Side-chain substitutions in a minibinder against RecX

The target is the regulatory protein RecX from Pseudohongiella nitratireducens, or possibly one domain of it.

Target sequence: MQSESQPDSGQGSRHHDDVDKTLVTALRRRAMDYLARREHSRLELELKLNKAFPGTSVELRSSVLDQLELDNLLSDTRFCEAFLNSRVERGYGPRMIRFELNQRGVREQVVEEVFVGADIDWRDVIFRLASRRGLDLVGDNKSALSIRDWQRHQRYFMSRGFSPEIINCVRELLDIHR

The starting binder has 67 residues: MEEQAEKVAEIIMELNEGKLTEEEAFDIAYKALKEINELSGGEQQYSDEQLRYIAFGALDDAEEELE

The predicted pose of the binder on its target:
């Protein structure tokens, strides 16, 4: 049962304001549901909200995101830190992580500050990844590989975002033959 | 490109039902994205290295969402 009375003067403008307040509430609720699961970049969240509410204006979604940033619920820096930690634990290299952060709209200055502060030992990261791939890097039973087998692993490490210099650290520990 | 990568990854995860290795799923996703990139032309050309990153990331994201 509807109990609302009809608005009076200037009603077109007031009617739009009521719709906007309803949309803002819905957008904010959806955004907080996403953020409750994990950190998001501003761009990532904008894209998700646009997909979920395709009829909303850029200005309306931006106002919601602005307020979430003011409330400290949305932070590109925290997203960057969480993303970096997660990718490192999963055995990804810095080239891929930097690319992914850029694609998610994190500014280069933020990425650099976070990378510097994290001070990750990429040799340790790639050695653990290599071990999980079955490569023995230590002791008398160093893995012996054909050059074709090594090229397959090298391609894998490159697609994981490791630089040639870091990959060579693994190569130097192996016995590679023709 | 990212929206297309999300769809490709979702399809692979849905149809895979655990039959594909990580390497096989990645290879399928990468090849699909490479074809899309070639058909696009213009401003949004990605290198092979970047396409591999996009494929890995999309499969990773799709796997997390299914859990």

The site on RecX is mostly helical and includes stretches from Arg87 to Arg104 and from Arg152 to Gly161. Nothing here is measured in a lab: every structure and outcome is a computational prediction. Each round makes substitutions in the binder and compares the result with the current lead, the best design so far.

Round 1. With the starting design as the baseline, Glu23 to Leu lowers predicted affinity. The substitution trades a charge on helix 2 for a hydrophobic group. Neither version has a reliably modelled binding mode, so contacts cannot explain the difference.

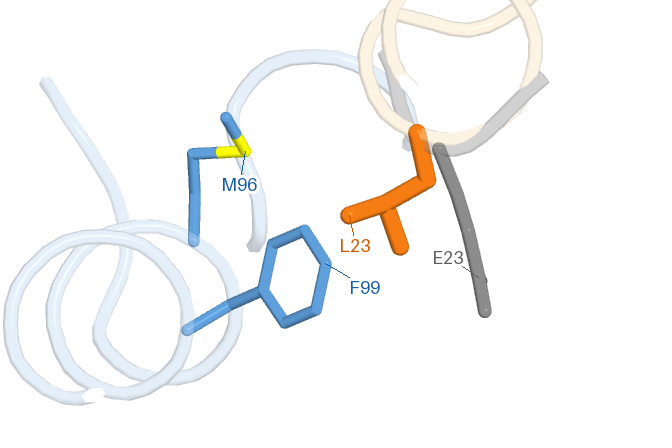
Glu23 to Leu near target Met96 and Phe99, with the old binder overlaid on the new pose, the old side chain gray, the new one orange and target residues blue. Only one of the repeated predictions is pictured each time, with dashes for its possible hydrogen bonds; the text goes by what most predictions agree on, which may be fewer bonds.

Round 2. Once Phe56 to Val is adopted, the binder is predicted to bind more tightly. A defined complex emerges, with Val56 on helix 3 resting against target Tyr92, Met96 and Ser159. A compact hydrophobic group may fit where a ring is too bulky. This variant becomes the current lead.

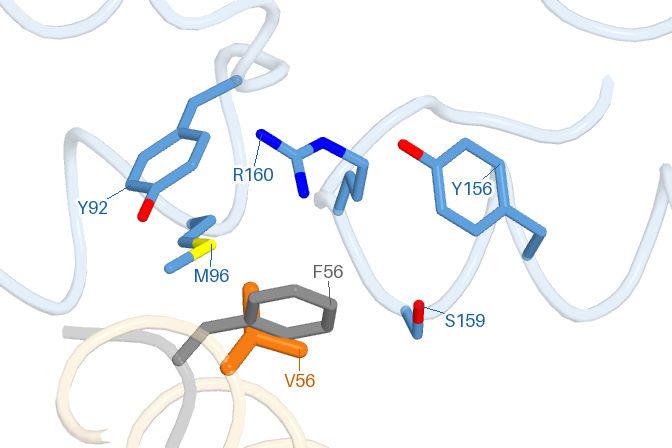
Phe56 to Val beside target Tyr92, Met96 and Ser159.

Round 3. With Glu23 to Asp and Tyr53 to His in place, the binder appears, in the model, to fall far short of the current lead. Its placement becomes uncertain. Glu23 only grazes target Arg152, whereas Tyr53 on helix 3 hydrogen-bonds to target Arg95 and lies against Met96, Phe99, Ser159 and Gly161. The smaller, more polar histidine is therefore the likelier cause.

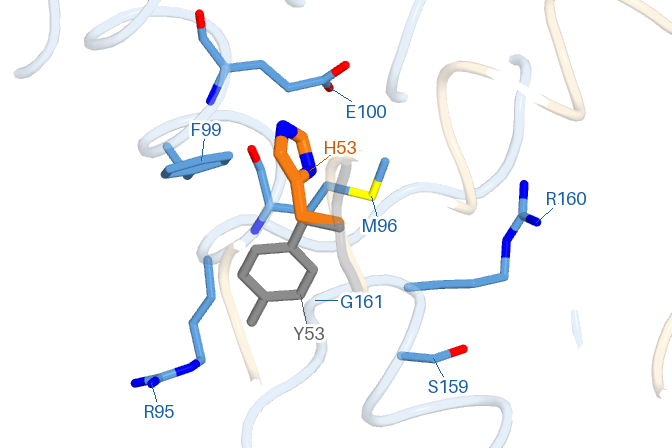
Tyr53 to His, overlaid on the earlier pose, among target Arg95, Met96 and Phe99.

Round 4. Following Glu49 to Val and Asp61 to Ile, the modelled complex is far less stable. These helix 3 acids form salt bridges with target Arg95 and Arg90, respectively. Hydrophobic replacements cannot pair with those charges, and no dependable pose remains, though either substitution could be responsible.

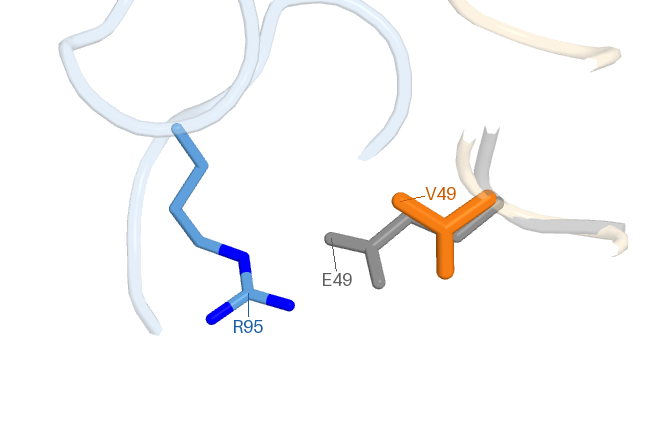
Glu49 to Val, overlaid on the earlier pose, beside target Arg95.

Round 5. Together, Tyr53 to Met, Val56 to Ala, Asp61 to Lys and Leu66 to Met are predicted to be a strongly affinity-reducing change. The binding mode becomes unclear. The first two remove a ring and hydrophobic bulk near target Met96, while Lys61 reverses a charge paired with target Arg90. Leu66 has no lasting contact to lose.

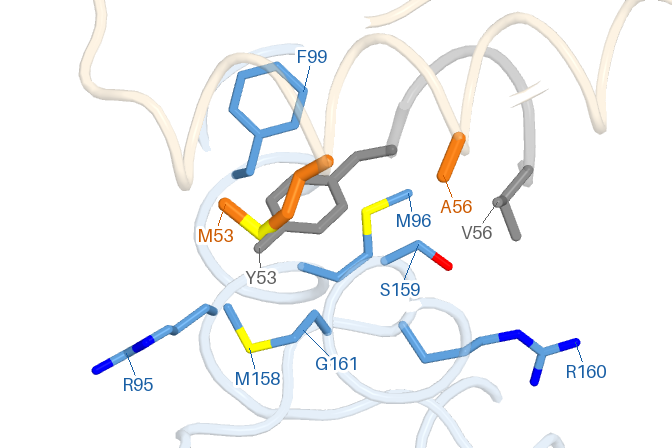
Tyr53 to Met and Val56 to Ala near target Met96, Phe99 and Ser159.

Round 6. For the variant with Glu22 to Ile and Glu23 to Ile, predicted binding deteriorates sharply. In the current lead, Glu22 pairs with target Arg133 and Glu23 brushes target Arg152. Stripping two acids from helix 2 may weaken attraction to this basic surface, and the variant cannot be placed with confidence.

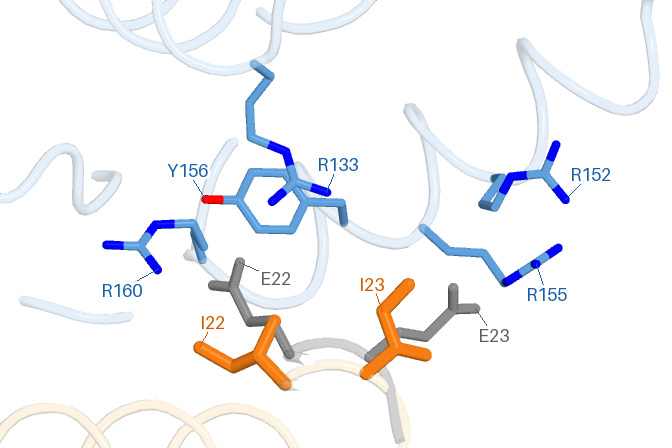
Glu22 to Ile and Glu23 to Ile, overlaid on the earlier pose, near target Arg133 and Arg152.

Round 7. Against the current lead, Gln50 to Asp lowers predicted affinity. Gln50 on helix 3 leans on target Phe99, while the variant has no settled pose. A shorter, charged side chain is probably a poor neighbour for that ring.

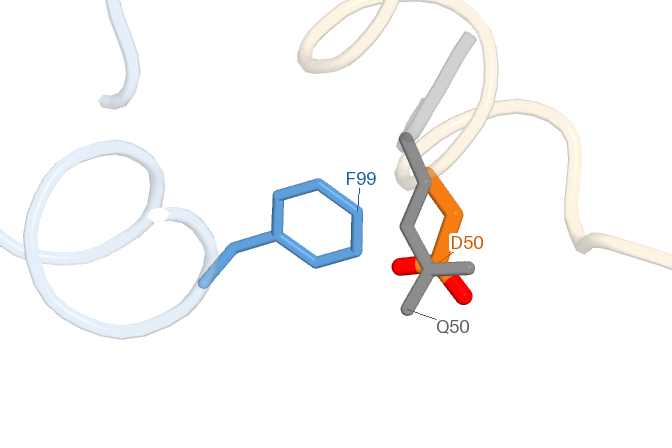
Gln50 to Asp beside target Phe99.

Round 8. Once Val56 to Asp is introduced, the binder is expected to bind much more loosely. The defined complex disappears. Aspartate is close to valine in size, so the likely problem is burying a charge against target Tyr92 and Met96.

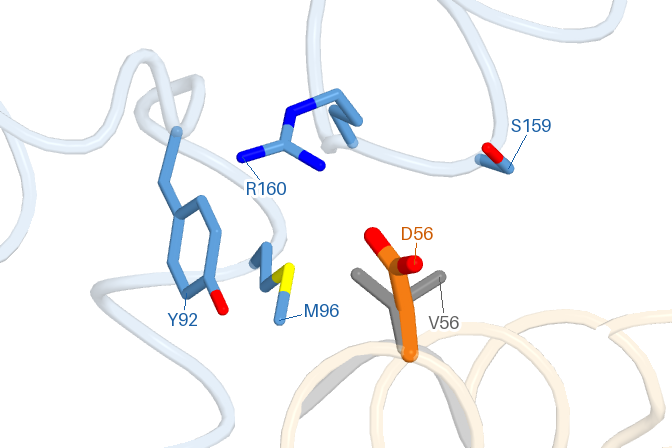
Val56 to Asp, overlaid on the earlier pose, among target Tyr92, Met96 and Ser159.

Round 9. With Glu49 to Phe and Asp60 to Lys in place, the binder is predicted to underperform the current lead by a wide margin. Glu49 can no longer pair with target Arg95. Asp60 on helix 3 hydrogen-bonds to target Tyr92 and pairs with Arg160, which would tend to repel a lysine. No credible pose survives.

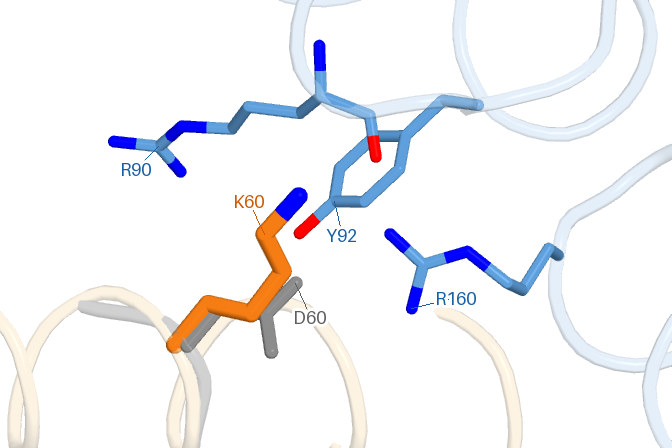
Asp60 to Lys, overlaid on the earlier pose, near target Arg90, Tyr92 and Arg160.

Round 10. Following Glu2 to Asp, Val56 to Phe, Asp60 to Lys and Asp61 to Thr, the computed complex is much less stable. Glu2 scarcely reaches target Gln103. The other substitutions restore the bulky ring and remove the acids paired with target Arg160 and Arg90, any of which could leave the pose unresolved.

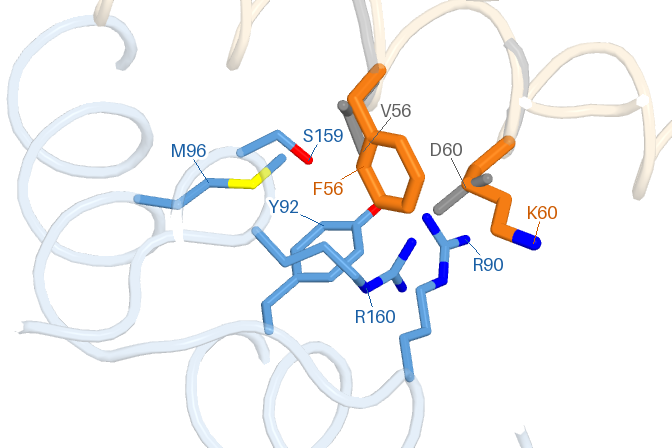
Val56 to Phe and Asp60 to Lys, overlaid on the earlier pose, near target Tyr92, Met96 and Arg160.

Round 11. The combination of Glu2 to Arg, Tyr46 to Gln, Glu49 to Lys and Asp60 to Val is predicted to reduce affinity greatly. Tyr46, in a loop, contacts target Phe99 and hydrogen-bonds to Gln103. Its ring is lost along with the acids facing target Arg95 and Arg160. The model finds no convincing arrangement, and no single cause can be isolated.

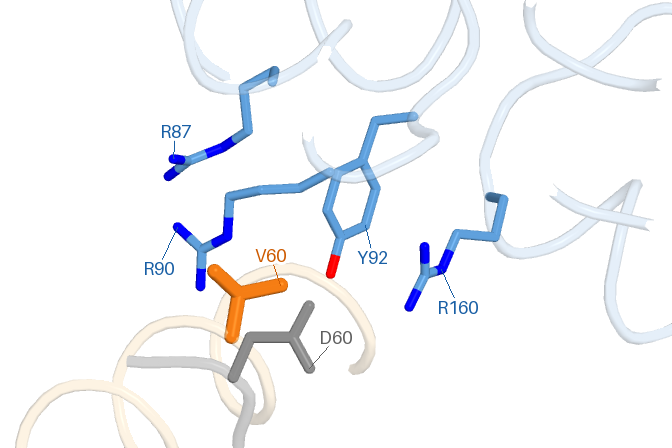
Asp60 to Val near target Arg90, Tyr92 and Arg160.

Round 12. For the Tyr53 to Phe variant, predicted binding improves. The hydrogen bond to target Arg95 goes, but the ring keeps its contacts with target Arg95, Met96, Phe99, Ser159 and Gly161. This pocket seems to value a hydrophobic ring more than a hydroxyl. Phe53 joins the current lead.

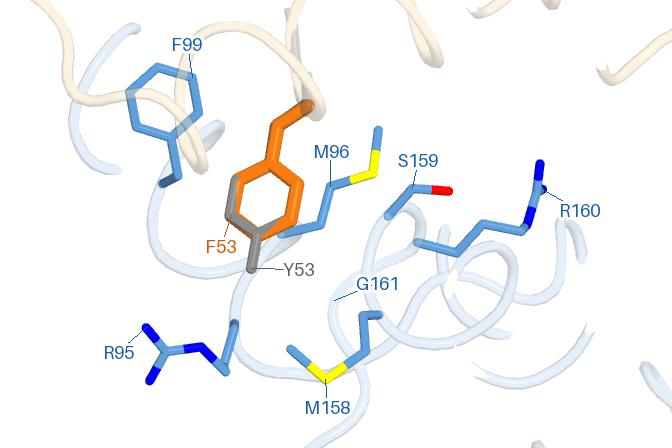
Tyr53 to Phe among target Arg95, Met96, Phe99, Ser159 and Gly161.

Round 13. Relative to the current lead, Ile36 to Trp with Glu64 to Asp raises predicted affinity. Ile36 on helix 2 makes no consistent contact, but tryptophan reaches target Phe99, Glu100 and Gln103. Asp64 on helix 3 keeps the salt bridge to target Arg90. Elsewhere, binder Leu39 meets target Arg104, and binder Glu22 releases target Arg133. Both substitutions carry forward, with their separate effects unknown.

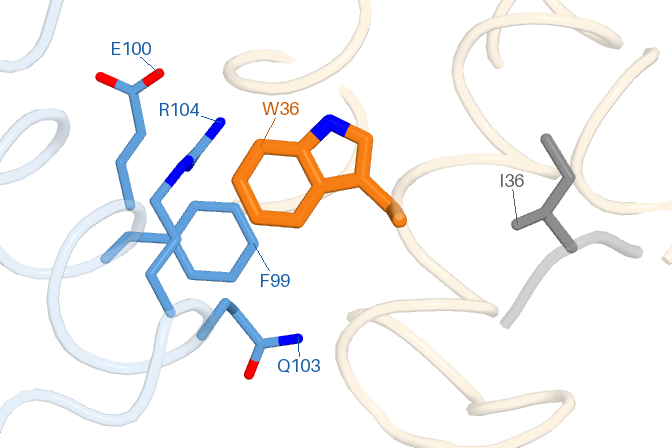
Ile36 to Trp, with the old binder overlaid on the new pose, near target Phe99, Glu100 and Gln103.

Round 14. Once Trp36 to Ile, Arg52 to Gly, Val56 to Gly and Asp64 to Glu are made, the binder is predicted to hold the target far more loosely. Positions 36, 52 and 56 lose their contacts, while Glu64 still pairs with target Arg90. The pose shifts, bringing binder Glu22, Glu23 and Phe26 to target Arg133, Arg155 and Ser159, respectively. These gains apparently cannot offset the lost packing and the flexibility two glycines may add to helix 3.

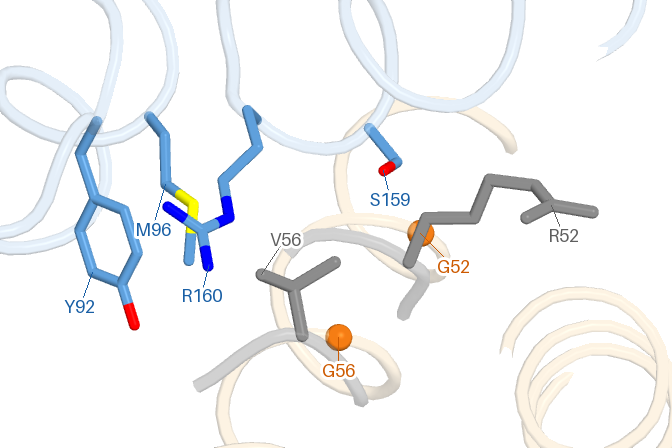
Val56 to Gly and Arg52 to Gly near target Tyr92, Met96 and Ser159.

Round 15. With Leu15 to Phe, Glu17 to Asp, Arg52 to Gly and Gly57 to Arg in place, the binder is predicted to outbind the current lead. Leu15 on helix 1 only skims target Ser159, whereas Phe15 lies against target Arg155 and Tyr156. Loop residue Asp17 gains a salt bridge to target Arg152, as does binder Glu14 to target Arg155. Gly52 gives up most contact with target Ser159. Arg57 meets target Met96 and pairs with Glu100, despite nearby Arg87. Binder Ile54, Val56 and Asp61 lose touch with target Phe99, Met96 and Arg90, respectively. All four substitutions are kept and share the credit.

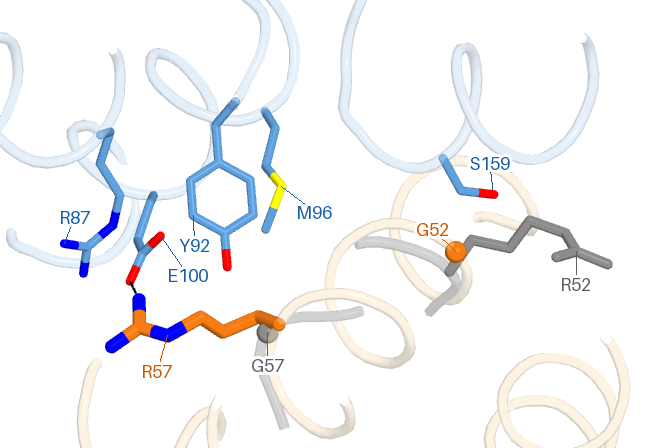
Gly57 to Arg and Arg52 to Gly near target Arg87, Met96, Glu100 and Ser159.

Round 16. Following Phe15 to Leu and Asp17 to Gly, the predicted complex is less stable. Leucine retains target Tyr156 but misses Arg155, and glycine forfeits the salt bridge to target Arg152. Binder Val56 regains target Met96, yet the result suggests that the ring, the acid or both are useful.

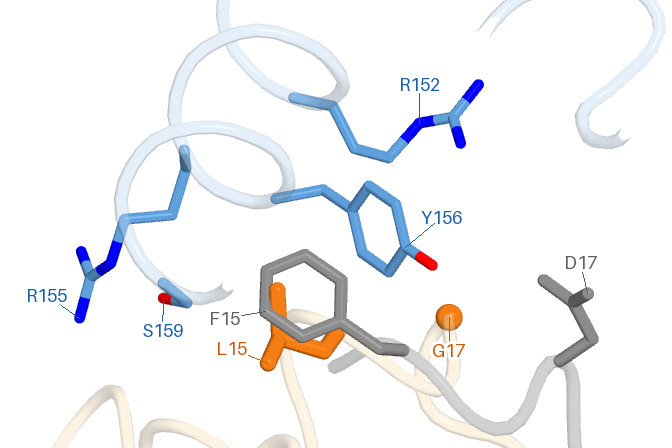
Phe15 to Leu and Asp17 to Gly near target Arg152, Arg155 and Tyr156.

Round 17. Glu10 to Ala with Trp36 to Ala is computed to be an affinity-enhancing change. Position 10 on helix 1 stays clear of the target, and Ala36 retains only a faint contact with target Gln103. Binder Leu39 now reaches that residue, and binder Ile54 returns to target Phe99. Removing bulk may let these neighbours settle, though alanine's preference for helices could also contribute. Both alanines enter the current lead.

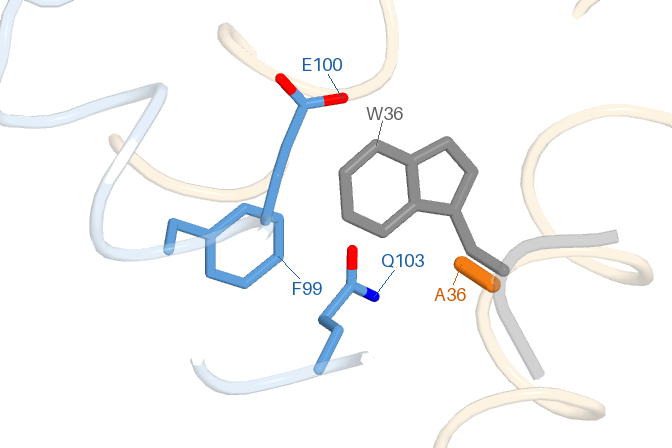
Trp36 to Ala near target Phe99, Glu100 and Gln103.

Round 18. For the variant with Phe15 to Ala and Arg57 to Glu, predicted binding deteriorates. Ala15 loses target Arg155 and Tyr156. Glu57 gains salt bridges to target Arg87 and Arg104, but leaves Met96 and sits near the like-charged Glu100. Binder Val56 recovers target Tyr92 and Met96, and binder Asp61 replaces Asp60 at target Arg90. The lost packing may outweigh the new charge pairs.

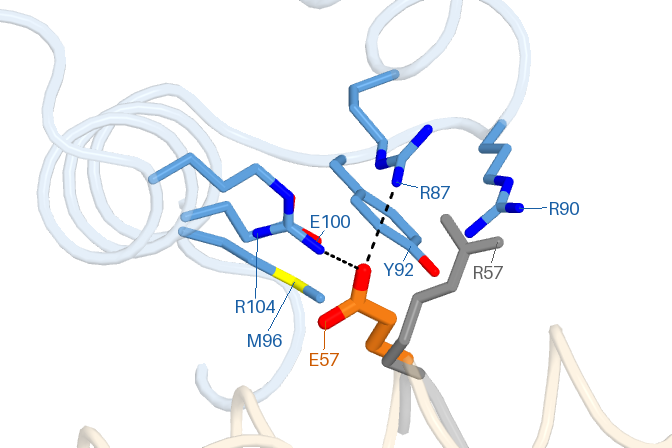
Arg57 to Glu among target Arg87, Met96, Glu100 and Arg104.

The best design comes from round 17. It carries Ala10, Phe15, Asp17, Ala36, Gly52, Phe53, Val56, Arg57 and Asp64, and is predicted to bind far better than the start, with a confidently modelled interface.

Final sequence: MEEQAEKVAAIIMEFNDGKLTEEEAFDIAYKALKEANELSGGEQQYSDEQLGFIAVRALDDAEDELE

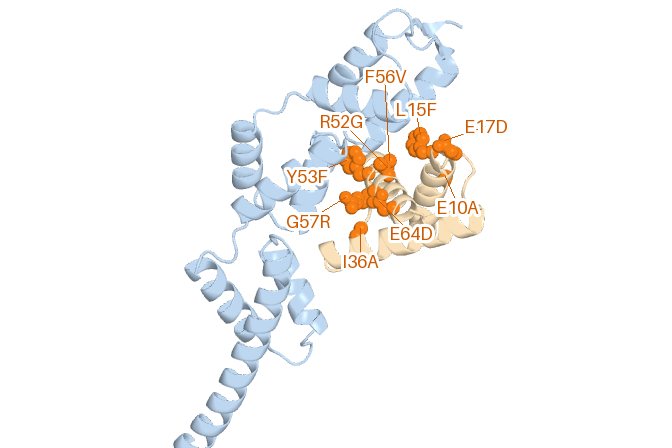
The final complex, with the target pale blue, the binder pale orange and side chains that differ from the start as orange spheres.

The predictions favor a hydrophobic core on binder helix 3. Position 53 suits phenylalanine, set among target Arg95, Met96, Phe99, Ser159 and Gly161, and position 56 suits compact valine beside target Ser159 and Arg160. Binder Tyr46, Gln50 and Ile54 cover target Phe99, Leu39 meets target Gln103 and Arg104, and Arg57 rests against target Met96. With less direct evidence, they also favor a ring at binder position 15 against target Arg155 and Tyr156.

Around this core, the models favor acids facing the target's arginines: binder Glu14 with Arg155, Glu49 with Arg95, Asp60 with Arg90 and Arg160, and Asp64 with Arg90. They disfavor a ring or an acid at binder position 56, aspartate at 50, and combinations that remove the acids at 49 or 60. Extra contacts alone do not ensure a predicted gain: the best design does without Trp36 and without the salt bridges of Glu57.